Researcher: The target is a transcriptional regulator protein from Hyphomicrobiales: MNDAPKPEGLRERKRRETSHRIAAAGLNAFLAKGYDATTLDEIAAAAGISRRTFFHYFKSKDEVLLASLSNYASMVKAMILAEPPSGSAIDIARGALLNLAGSFHASEMMATAKLMRESKTLRSRTHAGYLQLEQAIFDGLSELRPDEARNSLRLVSLVAVVALRLAVETWQQQQARHPLAEYVQDAFERLKAEIR

The starting design is an 83-residue minibinder: SLTFFERLRRRVPESQRRETAEALLNFFLANPEAYVNWAPRNGYRSFDEFVAGVRAFLGPEVFADFGDELAELERLVRAARAQ

Predicted structure:
Amino acid sequence: MNDAPKPEGLRERKRRETSHRIAAAGLNAFLAKGYDATTLDEIAAAAGISRRTFFHYFKSKDEVLLASLSNYASMVKAMILAEPPSGSAIDIARGALLNLAGSFHASEMMATAKLMRESKTLRSRTHAGYLQLEQAIFDGLSELRPDEARNSLRLVSLVAVVALRLAVETWQQQQARHPLAEYVQDAFERLKAEIR
Amino acid sequence: SLTFFERLRRRVPESQRRETAEALLNFFLANPEAYVNWAPRNGYRSFDEFVAGVRAFLGPEVFADFGDELAELERLVRAARAQ
Repeated sequence: MNDAPKPEGLRERKRRETSHRIAAAGLNAFLAKGYDATTLDEIAAAAGISRRTFFHYFKSKDEVLLASLSNYASMVKAMILAEPPSGSAIDIARGALLNLAGSFHASEMMATAKLMRESKTLRSRTHAGYLQLEQAIFDGLSELRPDEARNSLRLVSLVAVVALRLAVETWQQQQARHPLAEYVQDAFERLKAEIR
Repeated sequence: SLTFFERLRRRVPESQRRETAEALLNFFLANPEAYVNWAPRNGYRSFDEFVAGVRAFLGPEVFADFGDELAELERLVRAARAQ
């Protein structure tokens, strides 16, 4: 009976639910028409709220993007925790990141990634997003593999994020010629070959 | 042989399951084509099977809070498949 979750206050839950709905609407708009072309009014309209209500939750488009990145980190953790018991920690991390990468069309991600790279403010928020992803991978691996050394799982988490970042950079450099997942798989295979 | 949510339930303590379900649903609400690609690979032949998985994961009391999100996701997934 003591393992029951503490109920959140209703106000806190409703605020979180509205925040997630706005972030989802914003990400959909960014993917459909590009980050630069998407307005705050369009995000608010898609979320079914006024512009005034929107500013109660977010101050800018980049805050909406960061909330969406936090959702991605949580999804990756869930994917790791749901992995079948097999393979090394690095193979598990690769599988979760391939699932994430396989969820995107190239053109939709290109505008967002370019803007994040070109803005000093957005680069700082992108860095925070990669740190959140690294922590989520580490947390998932630690829960899945409690008997493995934590420093080893931390290393896997760092390496996985570096491989993802290289894959995204290469994918952008080649103007998304192939699906992002192919670049992710190639980055991990190159890494495994170099460390042998 | 276990489904995605059955494996997840084994590893996610009850106190974290609401947050985990919110993250999964927010991800698919933002990426309905991702759901279309993901669901058959993870053992869900229909949206109703996915919903049953979510219900089993959360239990009926917490699941009741997700009706609006699941209805919206079903609408978006149907639209993505019609493309």

How does it sit?

Modeller: All structures and binding effects here are computed, not measured. The binder's first helix lays Phe4 and Leu8 against a hydrophobic stretch of the target, from Ala78 to Ala82. In its second helix, Leu24, Phe27 and Phe28 gather around target Met75. Its third helix reaches target Ser103 and His105, while binder Glu22 and Asp65 form salt bridges with target Arg16 and Arg13, respectively.

Researcher: What does N37Y do, in the binder's third helix?

Modeller: Predicted binding stays about the same, so the starting design stands. Asn37 only grazes target Gly102. Tyrosine rests against it, but a glycine probably offers the ring little extra surface.

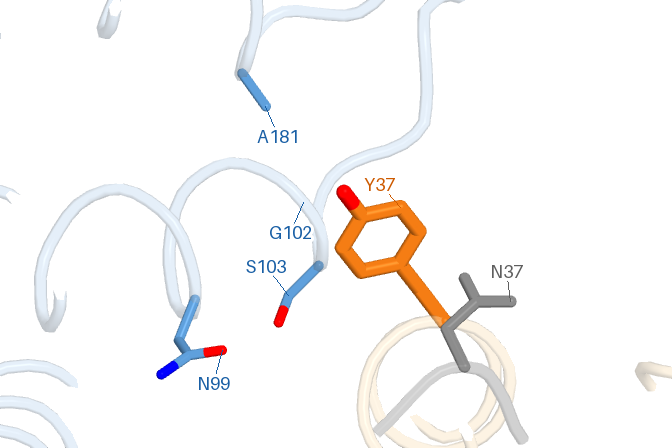
N37Y near target Asn99, Gly102 and Ser103, with the old side chain gray, the new one orange and target residues blue. In every panel, a dashed line is a polar contact in that particular model; the text goes by what most predictions agree on, which may be fewer bonds.

Researcher: And Q16A, in the loop after the first helix?

Modeller: It is expected to make little difference and is not kept. Gln16 brushes target Glu143, and alanine has no lasting contact, so there seems to be little to lose.

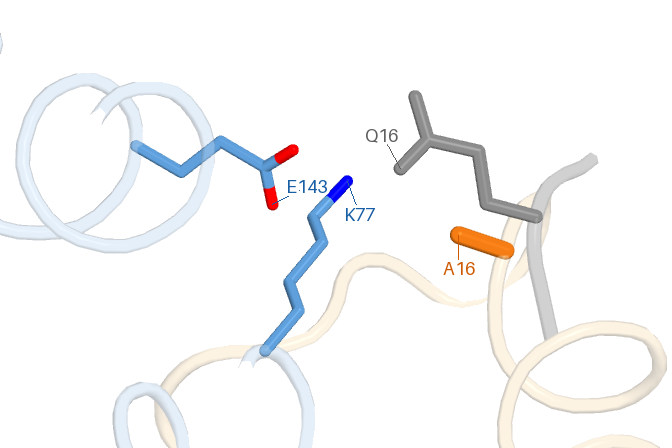
Q16A beside target Lys77 and Glu143.

Researcher: What about Q16R at the same position?

Modeller: This change is predicted to strengthen binding, giving the best design so far. The contacts don't readily explain it, since the new arginine lies near target Lys77, another positive charge. Attraction to nearby target Glu143 may compensate, and binder Arg41 gains a hydrogen bond to target Ser103.

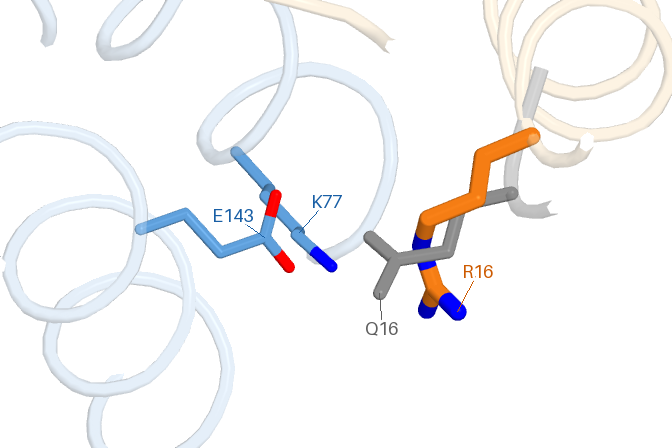
Q16R beside target Lys77 and Glu143.

Researcher: With Q16R carried forward, how does F27L fare in the second helix?

Modeller: That candidate is far less likely to bind, by the model, and is dropped. Phe27 spans target Tyr72, Met75, Leu100 and Phe104, whereas leucine reaches only Tyr72 and Met75. Binder Arg41 also loses hydrogen bonds to target Asn99 and Ser103. Being hydrophobic is apparently not enough here without the ring's reach.

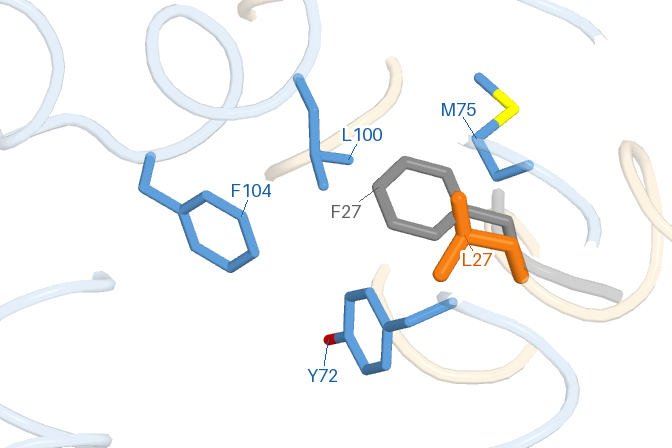
F27L among target Tyr72, Met75, Leu100 and Phe104.

Researcher: What happens with N37A?

Modeller: It is expected to hurt, so asparagine stays. In the best design so far, Asn37 hydrogen-bonds to the backbone of target Ser103. Alanine still touches that serine, but its side chain cannot make the bond, a loss that probably outweighs the contacts gained by binder Arg41 and Asn42.

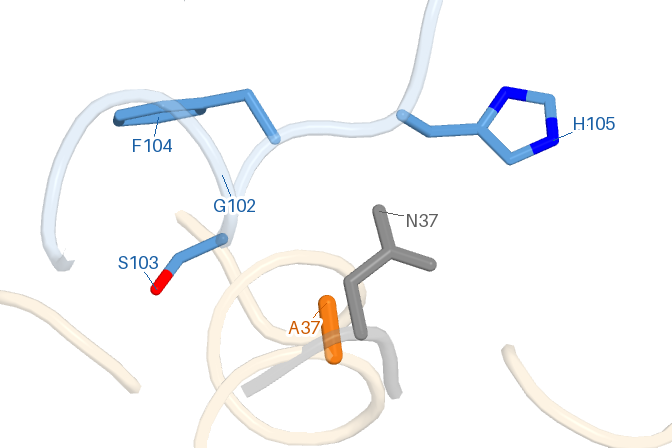
N37A with target Gly102, Ser103, Phe104 and His105.

Researcher: And F28I, in the second helix?

Modeller: Predicted binding weakens sharply, and Phe28 is retained. Its ring lies against target Met75, while isoleucine finds no stable partner on the target. Methionine packs well against aromatic rings, and the shorter, branched side chain probably cannot bridge the gap.

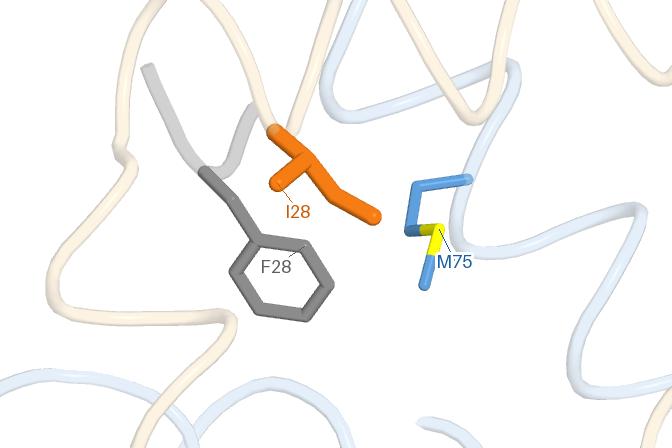
F28I next to target Met75.

Researcher: How about W38F, in the third helix?

Modeller: The model makes this candidate less likely to bind, so it is set aside. Trp38 lightly touches target Met75, Met79, Asn99 and Ser103. Phenylalanine settles on Met79 alone, and binder Arg41 loses hydrogen bonds to target Asn99 and Ser103. The larger ring may help hold that polar patch in position.

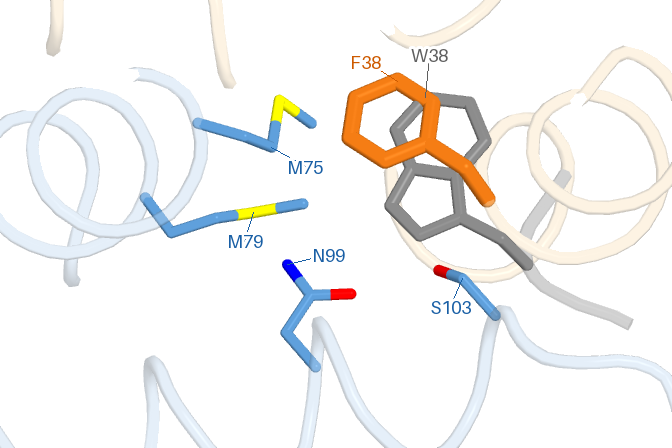
W38F among target Met75, Met79, Asn99 and Ser103.

Researcher: What does R11Q do, in the first helix?

Modeller: It is expected to help, and joins Q16R in the best design so far. Arg11 hydrogen-bonds to the target backbone at Leu81 and Glu83. Glutamine gives up those bonds, rests on target Leu81 and keeps the contact with Leu144, while binder Asn42 gains a hydrogen bond to target Asn99. A shorter, neutral side chain may be easier to accommodate beside leucines.

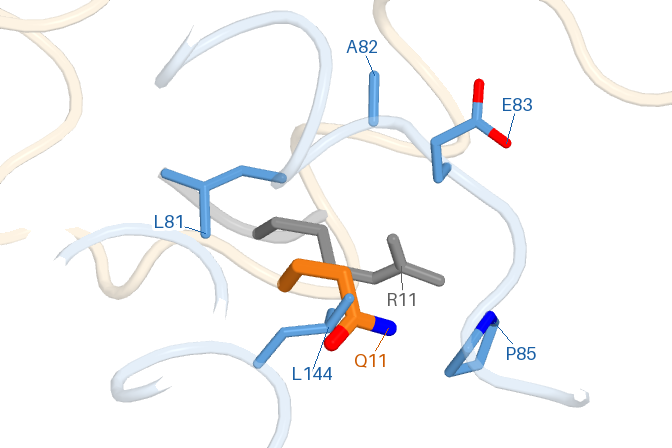
R11Q near target Leu81, Glu83 and Leu144.

Researcher: And E69H, in the fifth helix?

Modeller: Modelled binding is essentially unchanged, so Glu69 stays. It forms a salt bridge with target Arg13 but also sits near the negative target Glu17. Histidine keeps touching Glu17, shedding both the bridge and the repulsion, and binder Asp65 pairs with Arg13. These effects may cancel.

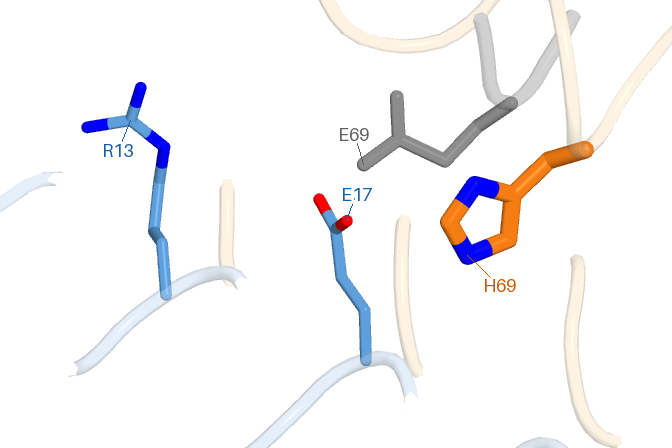
E69H beside target Arg13 and Glu17.

Researcher: What comes of L24V, in the second helix?

Modeller: It is predicted to strengthen binding greatly and is carried forward. Leu24 touches target Met75 and Ala78. Valine keeps only Met75, and binder Phe4 now reaches Ala78. The smaller side chain may let the helices seat more snugly, though the contacts alone don't explain so large an effect.

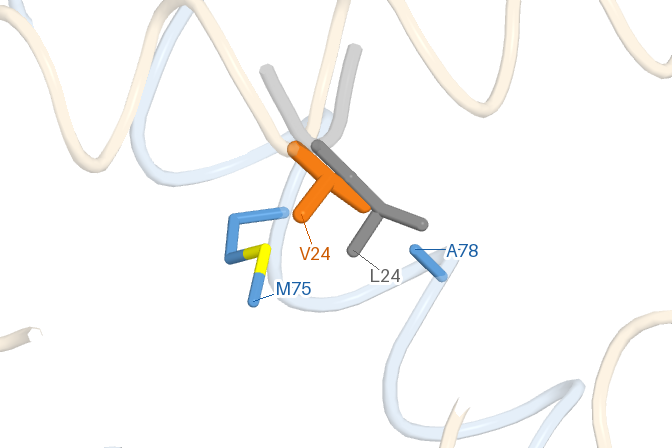
L24V with target Met75 and Ala78.

Researcher: How does F4I compare, in the first helix?

Modeller: It is about as likely to bind, by the model, and is not adopted. Isoleucine loses the ring's contact with target Ala78 but holds Met79 and Ala82, while binder Gln11 gains hydrogen bonds to the target backbone. An aliphatic side chain seems sufficient here.

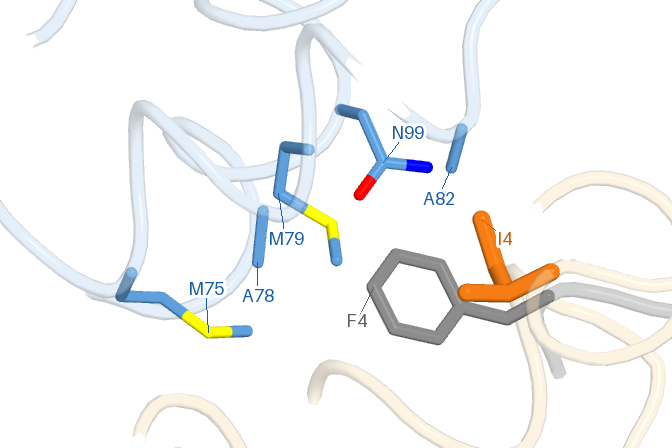
F4I near target Ala78, Met79 and Ala82.

Researcher: And L8K, a turn along that helix?

Modeller: This is expected to hurt badly, so leucine remains. Leu8 nestles among target Ala78, Leu81 and Ala82. With lysine, the model cannot place the binder reliably, leaving no new contacts to interpret. The cost of burying a charge in that hydrophobic patch is a plausible cause.

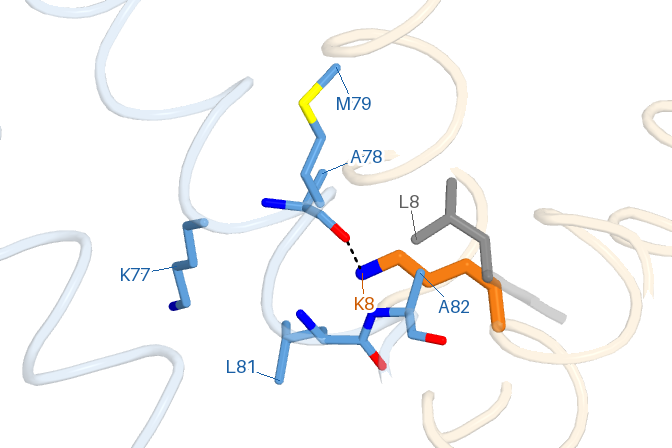
L8K with target Lys77, Ala78, Leu81 and Ala82.

Researcher: What about Q11N?

Modeller: Predicted binding holds level, and Gln11 stays. Asparagine keeps the contact with target Leu144 and trades packing against target Leu81 for a hydrogen bond to its backbone. Either neutral amide appears to suit this spot.

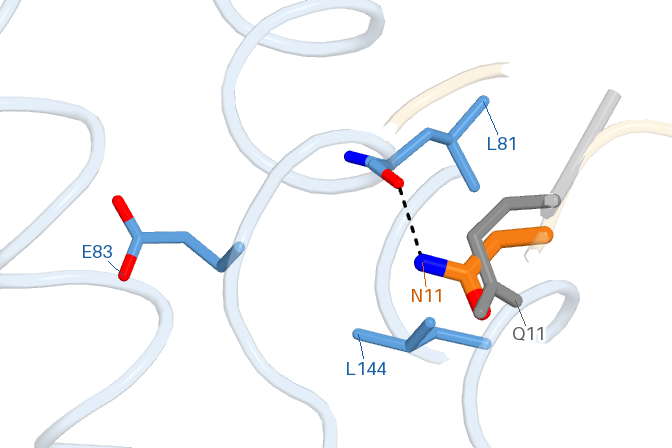
Q11N near target Leu81, Glu83 and Leu144.

Researcher: And N31H, in the loop after the second helix?

Modeller: It is expected neither to help nor to hurt, and is left out. Asn31 hydrogen-bonds to target Tyr72 and touches Phe104. Histidine lies against both rings, so packing may make up for the lost bond.

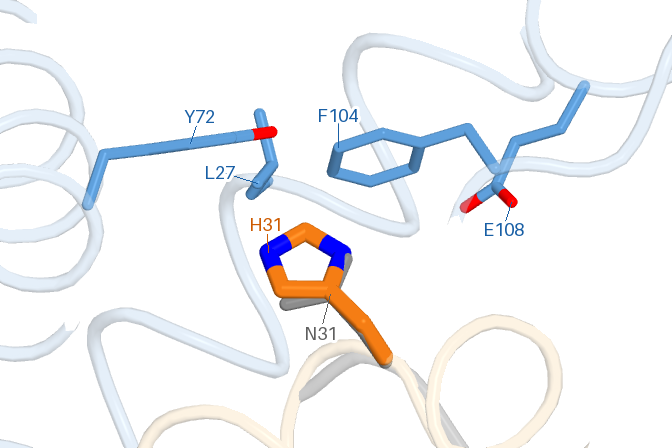
N31H beside target Tyr72 and Phe104.

Researcher: What does E22Y do, in the second helix?

Modeller: The model finds binding about equally likely, so Glu22 is kept. Its salt bridge with target Arg16 gives way to tyrosine resting on target Glu17, which suggests that this charge pair is replaceable.

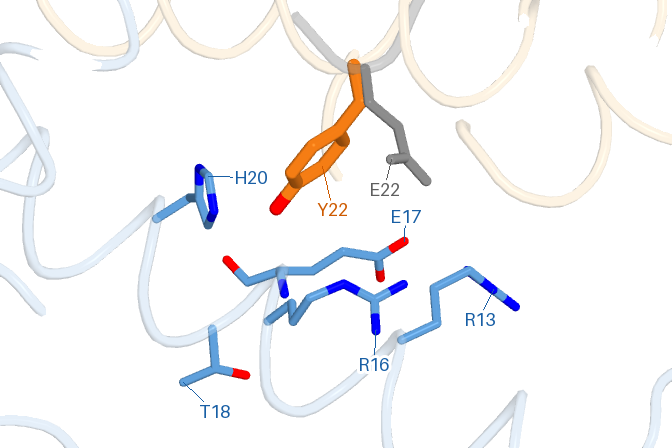
E22Y near target Arg16 and Glu17.

Researcher: Which design is best overall?

Modeller: The one carrying R11Q/Q16R/L24V: SLTFFERLRRQVPESRRRETAEAVLNFFLANPEAYVNWAPRNGYRSFDEFVAGVRAFLGPEVFADFGDELAELERLVRAARAQ

It is predicted to bind far more strongly than the start, with a confidently modelled interface. In this complex, binder Arg16 forms a salt bridge with target Glu143, though it remains near target Lys77.

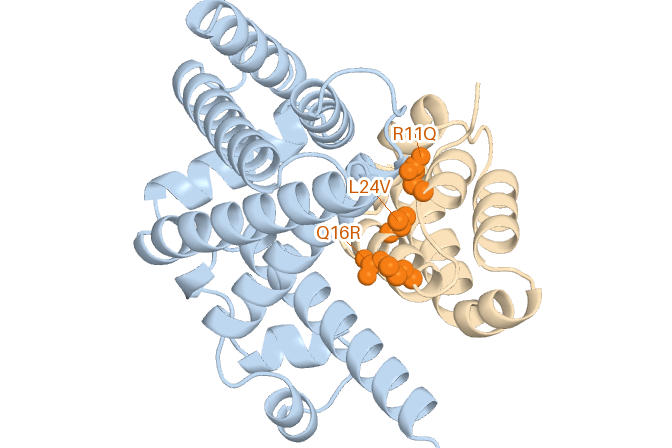
The whole final complex, with the target pale blue, the binder pale orange and the R11Q/Q16R/L24V side chains as orange spheres.

Researcher: So what does this target want from a binder?

Modeller: The predictions favor a closely fitted hydrophobic core. Binder Leu8 covers target Ala78, Leu81 and Ala82. Aromatic Phe27 and Phe28 and a compact Val24 meet target Met75, with Phe27 extending to target Tyr72, Leu100 and Phe104.

Around that core, they favor a neutral amide at binder position 11, arginine at 16 and tryptophan at 38, with Asn37 and Arg41 hydrogen-bonding to the target around Ser103. Binder positions 4, 22, 31 and 69 look more tolerant, at least of the changes tried. The changes to avoid, by the model, are putting lysine at 8, swapping the rings at 27 or 28 for aliphatic side chains, trimming 37 to alanine and shrinking the ring at 38.